A proline, its rigid ring set in a surface loop, is the most distinctive residue of this site on the tail terminator from Leucobacter. Around it lie further loops carrying charged and polar side chains, along with a short stretch of helix.

The target sequence was: MEAYEFINVEHELIAVVKAQARVAASVKVDSDRHAEFVQVTRVGGTAGMVTDRPMVTFYAWGPTDRKAHDLAALVRRRVHSLSRLGEVPVYRVIEVGGLARAPDPVDGSPRYQFTVELRLRGMQAT

The binder was a nanobody (VHH) that started as: QVQLVESGGGLVQAGGSLRLSCAASGSIADALGAGWYRQAPGKQRELVAAIDSDGELHYADSVKGRFTLSRDNAKNTVYLQMNSLKPEDTAVYYCNVQLRRQYWGQGTQVTVSS

Modelled complex:
């Protein structure tokens, strides 16, 4: 029986954000983050034998609430448009949490968030 | 590379006013944002006021109606007018300018005595 494995969703989504929104992105937030920045965090999700269903939250910072909102909205549009992520098809993108204002709890810096569930095909392990 | 020099801090009695200035060594006309953060002893730095490239303003709730942020692109300067000062406003105030990267001044002390 062949095994299936799943892509690193956070790393692949960081690559999407960097390429399509042209901002810095990471799983971690340092105190020296860029002015416009996106954090990508897998917050859960389930997996079947050949399908992964990660739940991922995106946090977008900007210099004001409006700029943070616009960055979050841009990233949201690109994520909802995905037909593939890395080398695998994206079967669905389901919004489980819409755009919401979420100031940085550390310093009140302007930030917006949204959360999606993706449905991805696995890759056959070699 | 942009250097930021703050001025205008000092000691003032409660109810008084101060005007902070932040002079930038280069153009800030294309900055994504500019503003001020503050850090009181034993506390984390917090956003006080910010203005973006479209002129949208943001103020912390604790300073709304008392502080006014403005900028003068011709002088590459950001101002914070602080009125009705309270002892709780005592902190080091840092200028912040957001081009692609963030730039910070070295800070200016504001002390409000009761």
């Amino acid at each position: 029986m062949e095994a299936y494995e799943f892509i690193n969703v956070e790393h692949e989504l960081i690559a999407v954000v960097k390429a399509q929104a042209r901002v810095a992105a990471s799983v971690k937030v340092d105190s020296d983050r860029h002015a416009e920045f996106v954090q990508v965090t897998r917050v859960g999700g389930t997996a079947g034998m050949v399908t992964d269903r990660p739940m991922v939250t995106f946090y977008a910072w900007g210099p004001t609430d409006r700029k943070a909102h616009d960055l979050a909205a841009l990233v949201r549009r690109r994520v909802h448009s995905l037909s593939r992520l890395g080398e695998v098809p994206v079967y669905r993108v389901i919004e489980v949490g819409g755009l919401a204002r979420a100031p940085d709890p550390v310093d009140g810096s302007p930030r917006y968030q949204f959360t999606v569930e993706l449905r991805l095909r696995g890759m056959q392990a070699t | 590379q942009v250097q930021l020099v703050e001025s205008g801090g000092g000691l003032v009695q409660a109810g008084g006013s101060l005007r902070l200035s932040c002079a930038a060594s280069g153009s800030i006309a294309d900055a994504l944002g500019a503003g001020w953060y503050r850090q009181a002893p034993g506390k984390q730095r917090e956003l006080v006021a910010a203005i973006d490239s479209d002129g949208e303003l943001h103020y912390a709730d604790s300073v709304k109606g008392r502080f006014t942020l403005s900028r003068d692109n011709a002088k590459n300067t950001v101002y914070l007018q602080m009125n009705s000062l309270k002892p709780e406003d005592t902190a080091v105030y840092y200028c912040n300018v957001q081009l692609r990267r963030q730039y910070w001044g070295q800070g200016t002390q504001v002390t409000v005595s009761s």

Each outcome below is a prediction drawn from a modeled complex of the two proteins, and neither structures nor outcomes were measured. Residues are numbered sequentially along each chain, without an antibody numbering scheme.

In the starting model, the nanobody's third binding loop, CDR3, lay along target residues Arg33 to Ala35 and reached that proline, Pro63. CDR2 faced target Thr64, Arg66 and Lys67, CDR1 touched target Glu36, and the framework met the target loop from Asp107 to Pro110. Each candidate carried one or more swaps in the binder and was compared with the current lead, initially this starting design.

The first candidate was Ala50Gln, which left predicted binding about the same. Ala50 in CDR2 had only grazed target Pro63 and Thr64, whereas glutamine rested against Pro63 and hydrogen-bonded to its backbone. Elsewhere, binder Leu32 and His58 gained contacts, but CDR3 lost several, including the backbone hydrogen bond from Arg100 to target Ala35. Gains and losses may have canceled, and the swap was not kept.

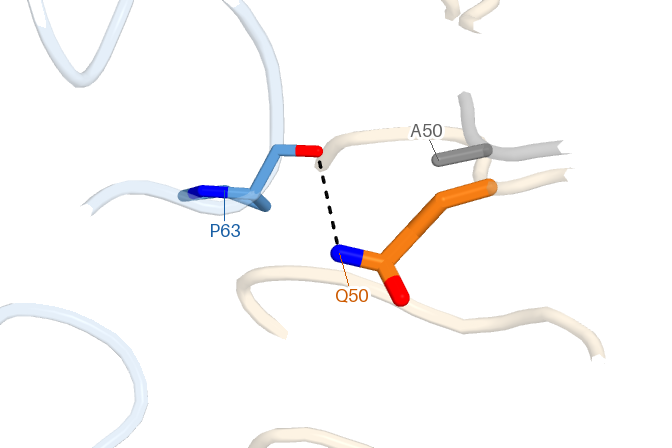
Ala50Gln is shown beside target Pro63, with the old side chain in gray, the new one in orange and the target in blue. Each close-up shows one of several predicted models, with close polar atoms joined by dashes; the text goes by what most predictions agree on, which may be fewer bonds.

The verdict on Ser53Ala was reduced predicted binding. Ser53 in CDR2 had hydrogen-bonded to target Lys67, and alanine lacks the hydroxyl that lets serine make such bonds. That loss was a plausible cause, although the candidate could not be placed reliably on the target, leaving its own contacts unknown.

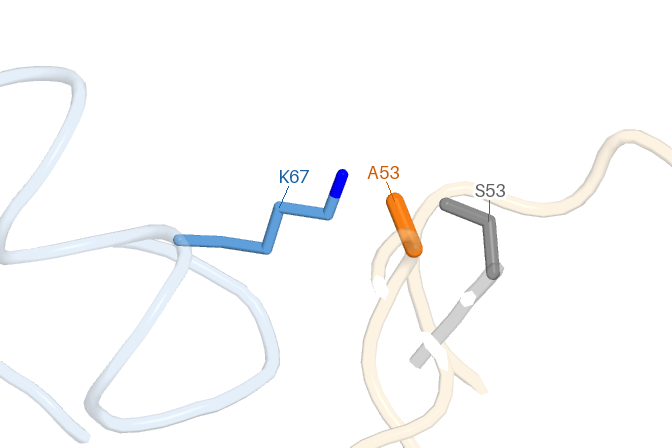
Ser53Ala is overlaid on the earlier design's pose, next to target Lys67.

Our model suggested that Gln98Asn hindered recognition of the target. Gln98 in CDR3 had lain against both target Ala35 and Pro63, while the variant found no dependable binding position. Asparagine keeps the amide but is one methylene shorter, so it may have lacked the reach to span those two loops.

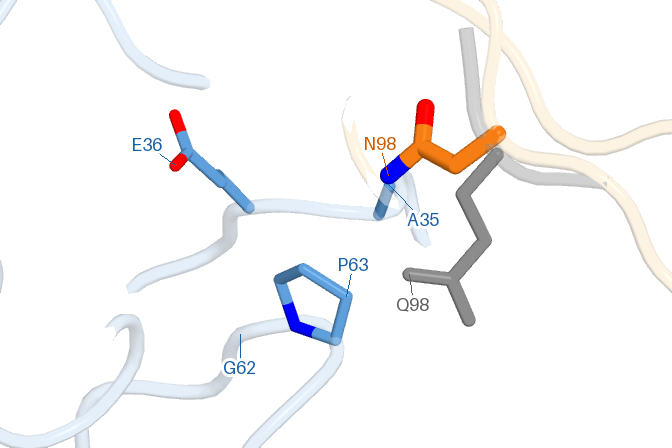
Gln98Asn is overlaid on the earlier design's pose, among target Ala35, Glu36, Gly62 and Pro63.

Next came Asp52Leu+Arg100Glu, which hurt predicted binding. Binder Asp52 had hydrogen-bonded to target Thr64 and leaned on Thr64 and Lys67, while binder Arg100 had paired backbone to backbone with target Ala35. Leucine removed a hydrogen-bond acceptor, and glutamate reversed a charge. With both changes together and no trustworthy pose, neither could be singled out.

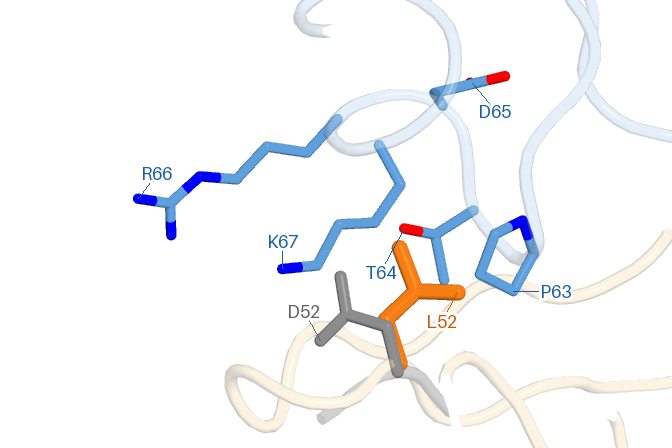
Asp52Leu is overlaid on the earlier design's pose, along target Pro63 to Lys67.

For Gln102Val, the verdict was improved predicted binding. Gln102 in CDR3 had hydrogen-bonded to the backbone of target Arg33 and touched Ala35. Valine nestled against both, and its own backbone now bonded to that of Arg33. Beta-branched residues favor an extended chain, which may have suited this strand-like pairing. In the framework, Arg45 and Trp104 gained contact with target Asp107, while Tyr37 and Leu47 lost hydrogen bonds to the same loop. This candidate became the current lead.

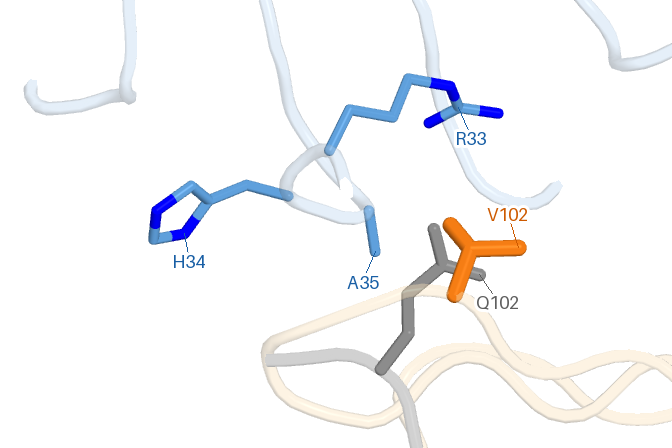
Gln102Val is shown with target Arg33, His34 and Ala35.

The model indicated that Leu32Lys+Glu56Ser greatly hindered recognition. Binder Leu32 had rested on target Glu36, and binder Glu56 had formed a salt bridge with target Arg66. Serine is too short and too neutral to replace that bridge, and lysine put a charge where a hydrophobic side chain had been. Either could have mattered, and no reliable pose emerged to distinguish them.

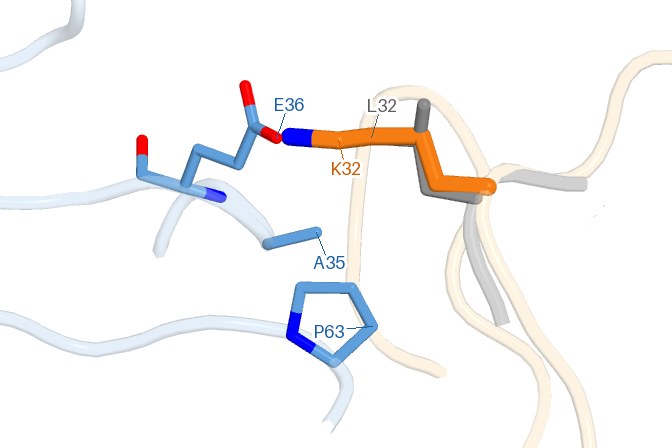
Leu32Lys is overlaid on the earlier design's pose, near target Ala35, Glu36 and Pro63.

Then came Gln98Met+Arg101Lys, which helped predicted binding. Met98 touched target Ala35 and Pro63, just as glutamine had. Lys101 kept arginine's salt bridge to target Asp32 and its contact with His34, but lost a hydrogen bond to the Asp32 backbone. Methionine offers similar reach to glutamine with a nonpolar tip, a reasonable match for alanine and proline, though this candidate alone could not divide the credit. Both swaps joined Val102 in the current lead.

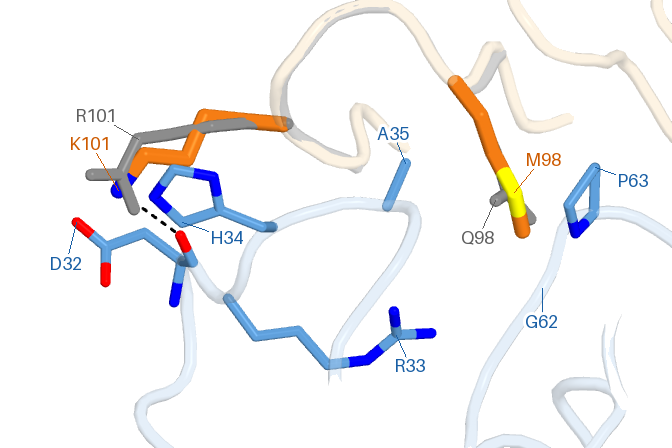
Gln98Met+Arg101Lys is shown with target Asp32 to Ala35, Gly62 and Pro63.

The verdict on Asp54Ala was sharply reduced predicted binding. In the current lead, Asp54 of CDR2 formed a salt bridge with target Lys67, and with alanine the binder could no longer be placed with confidence. A negative charge facing the target's basic pair, Arg66 and Lys67, probably helped anchor this loop.

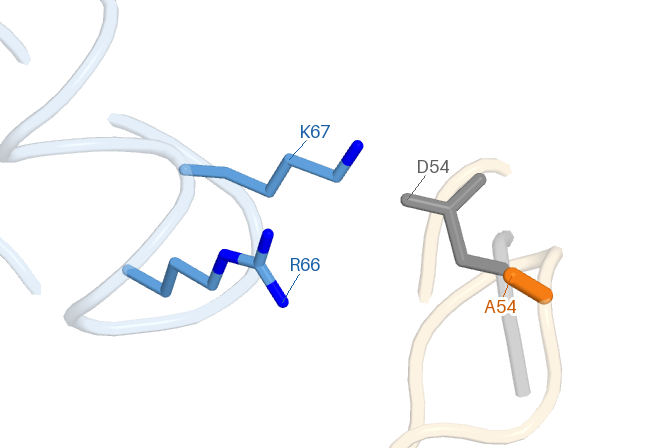
Asp54Ala is shown with target Arg66 and Lys67.

Our model suggested that Ala50Tyr severely hindered recognition. Alanine had made only glancing contact with target Pro63 and Thr64, and the tyrosine variant had no convincing pose. Since flexible glutamine had been tolerated earlier, the likely problem was fitting a broad, rigid ring into this space.

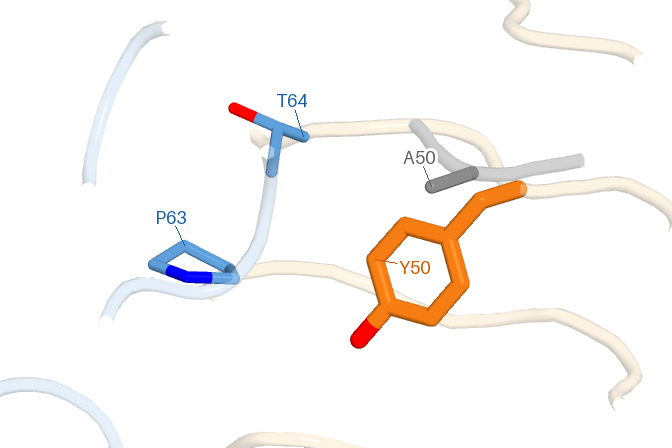
Ala50Tyr is shown with target Pro63 and Thr64.

The next swap was Lys101Val, and it hurt predicted binding. Lysine had formed a salt bridge with target Asp32 and lain against His34. Valine still touched target Asp32, Arg33 and His34, but offered the aspartate no polar partner. Nonpolar contact was apparently a poor substitute on this charged stretch.

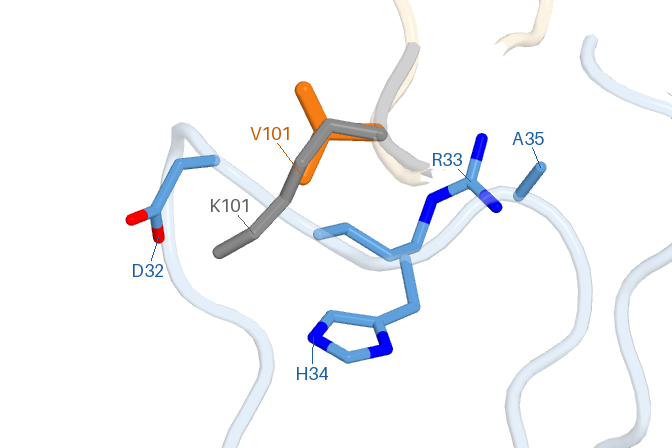
Lys101Val is shown along target Asp32 to Ala35.

For Leu99Arg, the verdict was essentially unchanged predicted binding. Leucine and arginine alike merely brushed target Ala35. Although it sat within CDR3, this side chain seemed to contribute little to the interface, and the current lead kept its leucine.

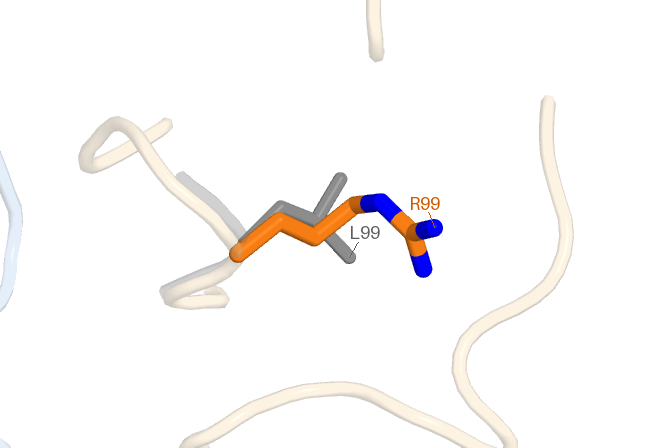
Leu99Arg is shown with no target residue close enough to draw.

The model suggested that Lys101Arg had little effect on recognition. In place of lysine's salt bridge, arginine hydrogen-bonded to the backbone of target Asp32, and it lay against target Arg33 and His34. Because this swap undid half of the earlier pair at no clear cost, it pointed to Met98 as the source of that gain. Lys101 stayed.

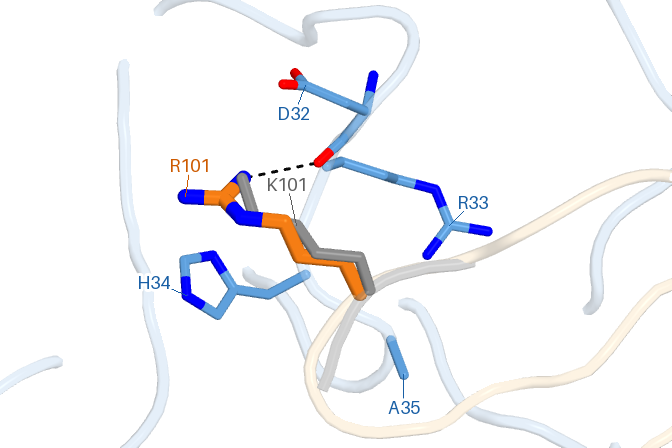
Lys101Arg is shown along target Asp32 to Ala35.

Then came Gly33Leu, which greatly helped predicted binding. Gly33 in CDR1, having no side chain, had scarcely reached target Pro63. Leucine settled against the ring, and binder Leu32 shifted from target Glu36 onto Pro63 as well. With Met98 already there, the proline now had a hydrophobic cover, a likely reason for the gain. Binder Trp104 also acquired a hydrogen bond to target Asp107, while binder Tyr37 and Asp52 lost contact with target Ser109 and Lys67, respectively. Leu33 was carried forward in the current lead.

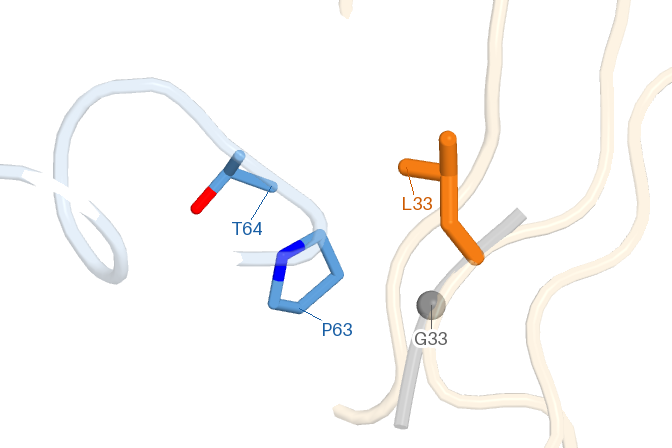
Gly33Leu is shown with target Pro63 and Thr64.

The verdict on Val102Met was much weaker predicted binding. Methionine preserved the backbone pairing and contact with target Arg33, but lost valine's contact with target Ala35. The hydrogen bond from binder Trp104 to target Asp107 also disappeared. Valine had now outperformed two longer side chains, one polar and one nonpolar, suggesting that its compact, branched shape mattered.

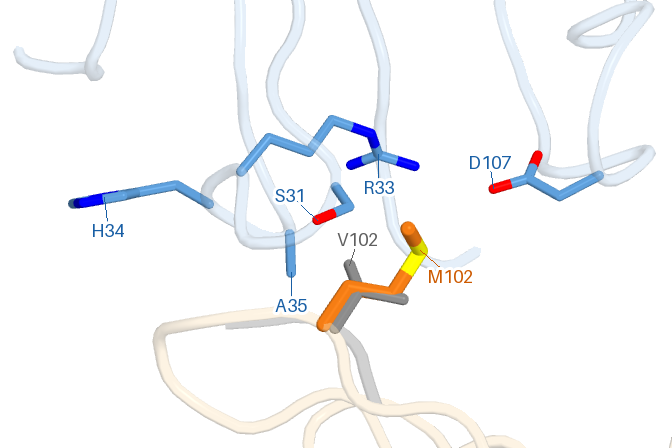
Val102Met is shown with target Ser31, Arg33, His34, Ala35 and Asp107.

Our model suggested that Asp52Asn+Leu99Arg strongly hindered recognition. Binder Asp52 by now only skimmed target Thr64, and asparagine made no consistent target contact. Position 99 grazed target Ala35 as before. Leu99Arg had been neutral in an earlier lead, so suspicion fell on losing a negative charge near the target's basic pair. However, Asp52Asn was never tried alone, and these faint contacts did not explain so large a drop.

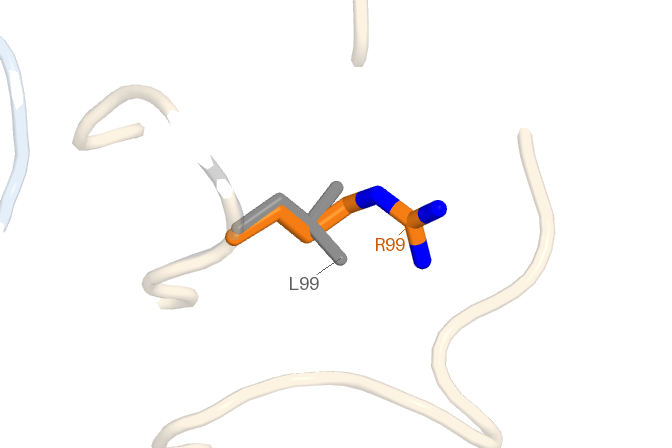
Leu99Arg is shown on its own, with no target residue near enough to appear.

Next was Leu33Arg, which badly hurt predicted binding. The binder's new arginine lay against target Pro63, as leucine had, and even added a hydrogen bond to its backbone. The contacts alone therefore did not account for the loss. One possibility was that drawing a charged group out of water into this hydrophobic cluster cost more than the bond repaid.

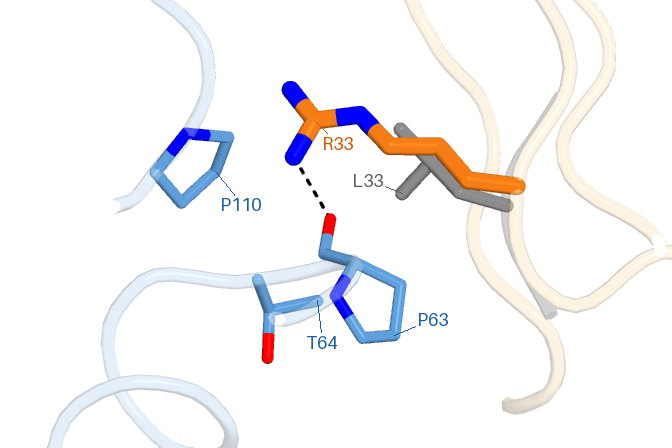
Leu33Arg is shown with target Pro63, Thr64 and Pro110.

For Leu32Phe, the verdict was greatly reduced predicted binding. Both side chains rested on target Pro63, so the contacts offered no clear explanation. A larger, flat ring may have fitted less well beside binder Leu33, even though it was also hydrophobic.

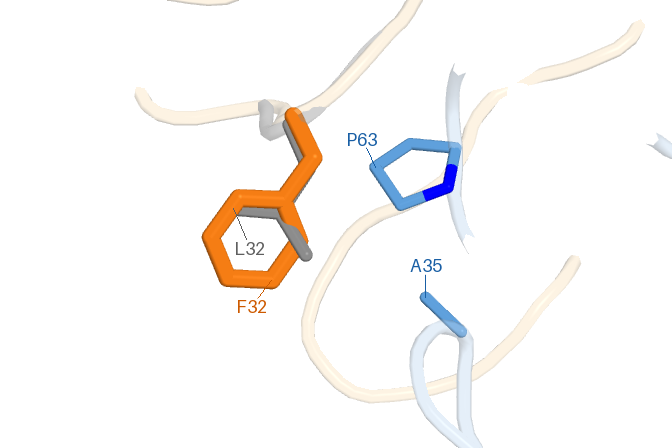
Leu32Phe is shown with target Ala35 and Pro63.

The model suggested that Lys101Arg, now in the presence of Leu33, left recognition about the same. Arginine retained lysine's salt bridge to target Asp32 and contact with His34, touched target Arg33, and added hydrogen bonds to His34 and the Asp32 backbone. Such bonds compete with water, which may be why they brought no clear benefit. The current lead kept lysine.

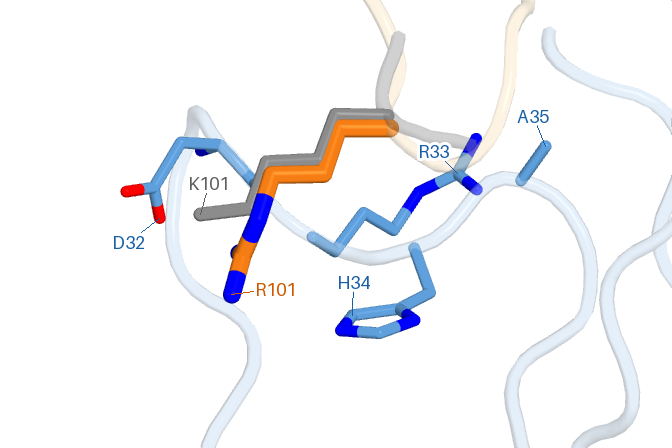
Lys101Arg is shown with target Asp32, Arg33, His34 and Ala35.

The best design overall carried Gly33Leu+Gln98Met+Arg101Lys+Gln102Val. Its predicted binding was far better than that of the start, and its interface was modeled with confidence.

Its sequence was: QVQLVESGGGLVQAGGSLRLSCAASGSIADALLAGWYRQAPGKQRELVAAIDSDGELHYADSVKGRFTLSRDNAKNTVYLQMNSLKPEDTAVYYCNVMLRKVYWGQGTQVTVSS

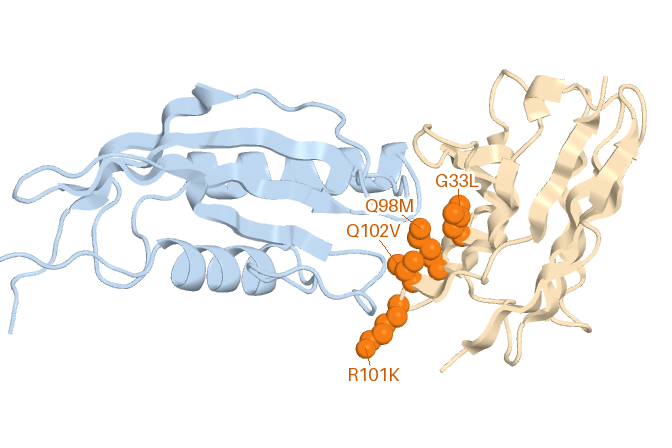
The whole final complex is shown with the target in pale blue, the binder in pale orange and the side chains that differ from the start as orange spheres.

Taken together, the predictions favored a binder that covered target Pro63 with nonpolar, nonaromatic side chains: leucines at 32 and 33, and a methionine at 98 long enough to reach target Ala35 too. They favored a CDR3 paired with the target's backbone through binder Arg100 and a compact Val102, with lysine or arginine at 101 facing target Asp32. At the edges, they favored an acidic Asp54 opposite the target's basic pair, bridging to Arg66 in the final model, while framework Arg45 and Trp104 met target Asp107. Binder Ser53 was best left in place, as were Asp52 and Glu56 on the weaker evidence of paired swaps. The predictions argued against aromatic bulk at binder positions 32 or 50, arginine at 33, a shortened side chain at 98, a small nonpolar one at 101, a long one at 102, and removal of the negative charge at 54.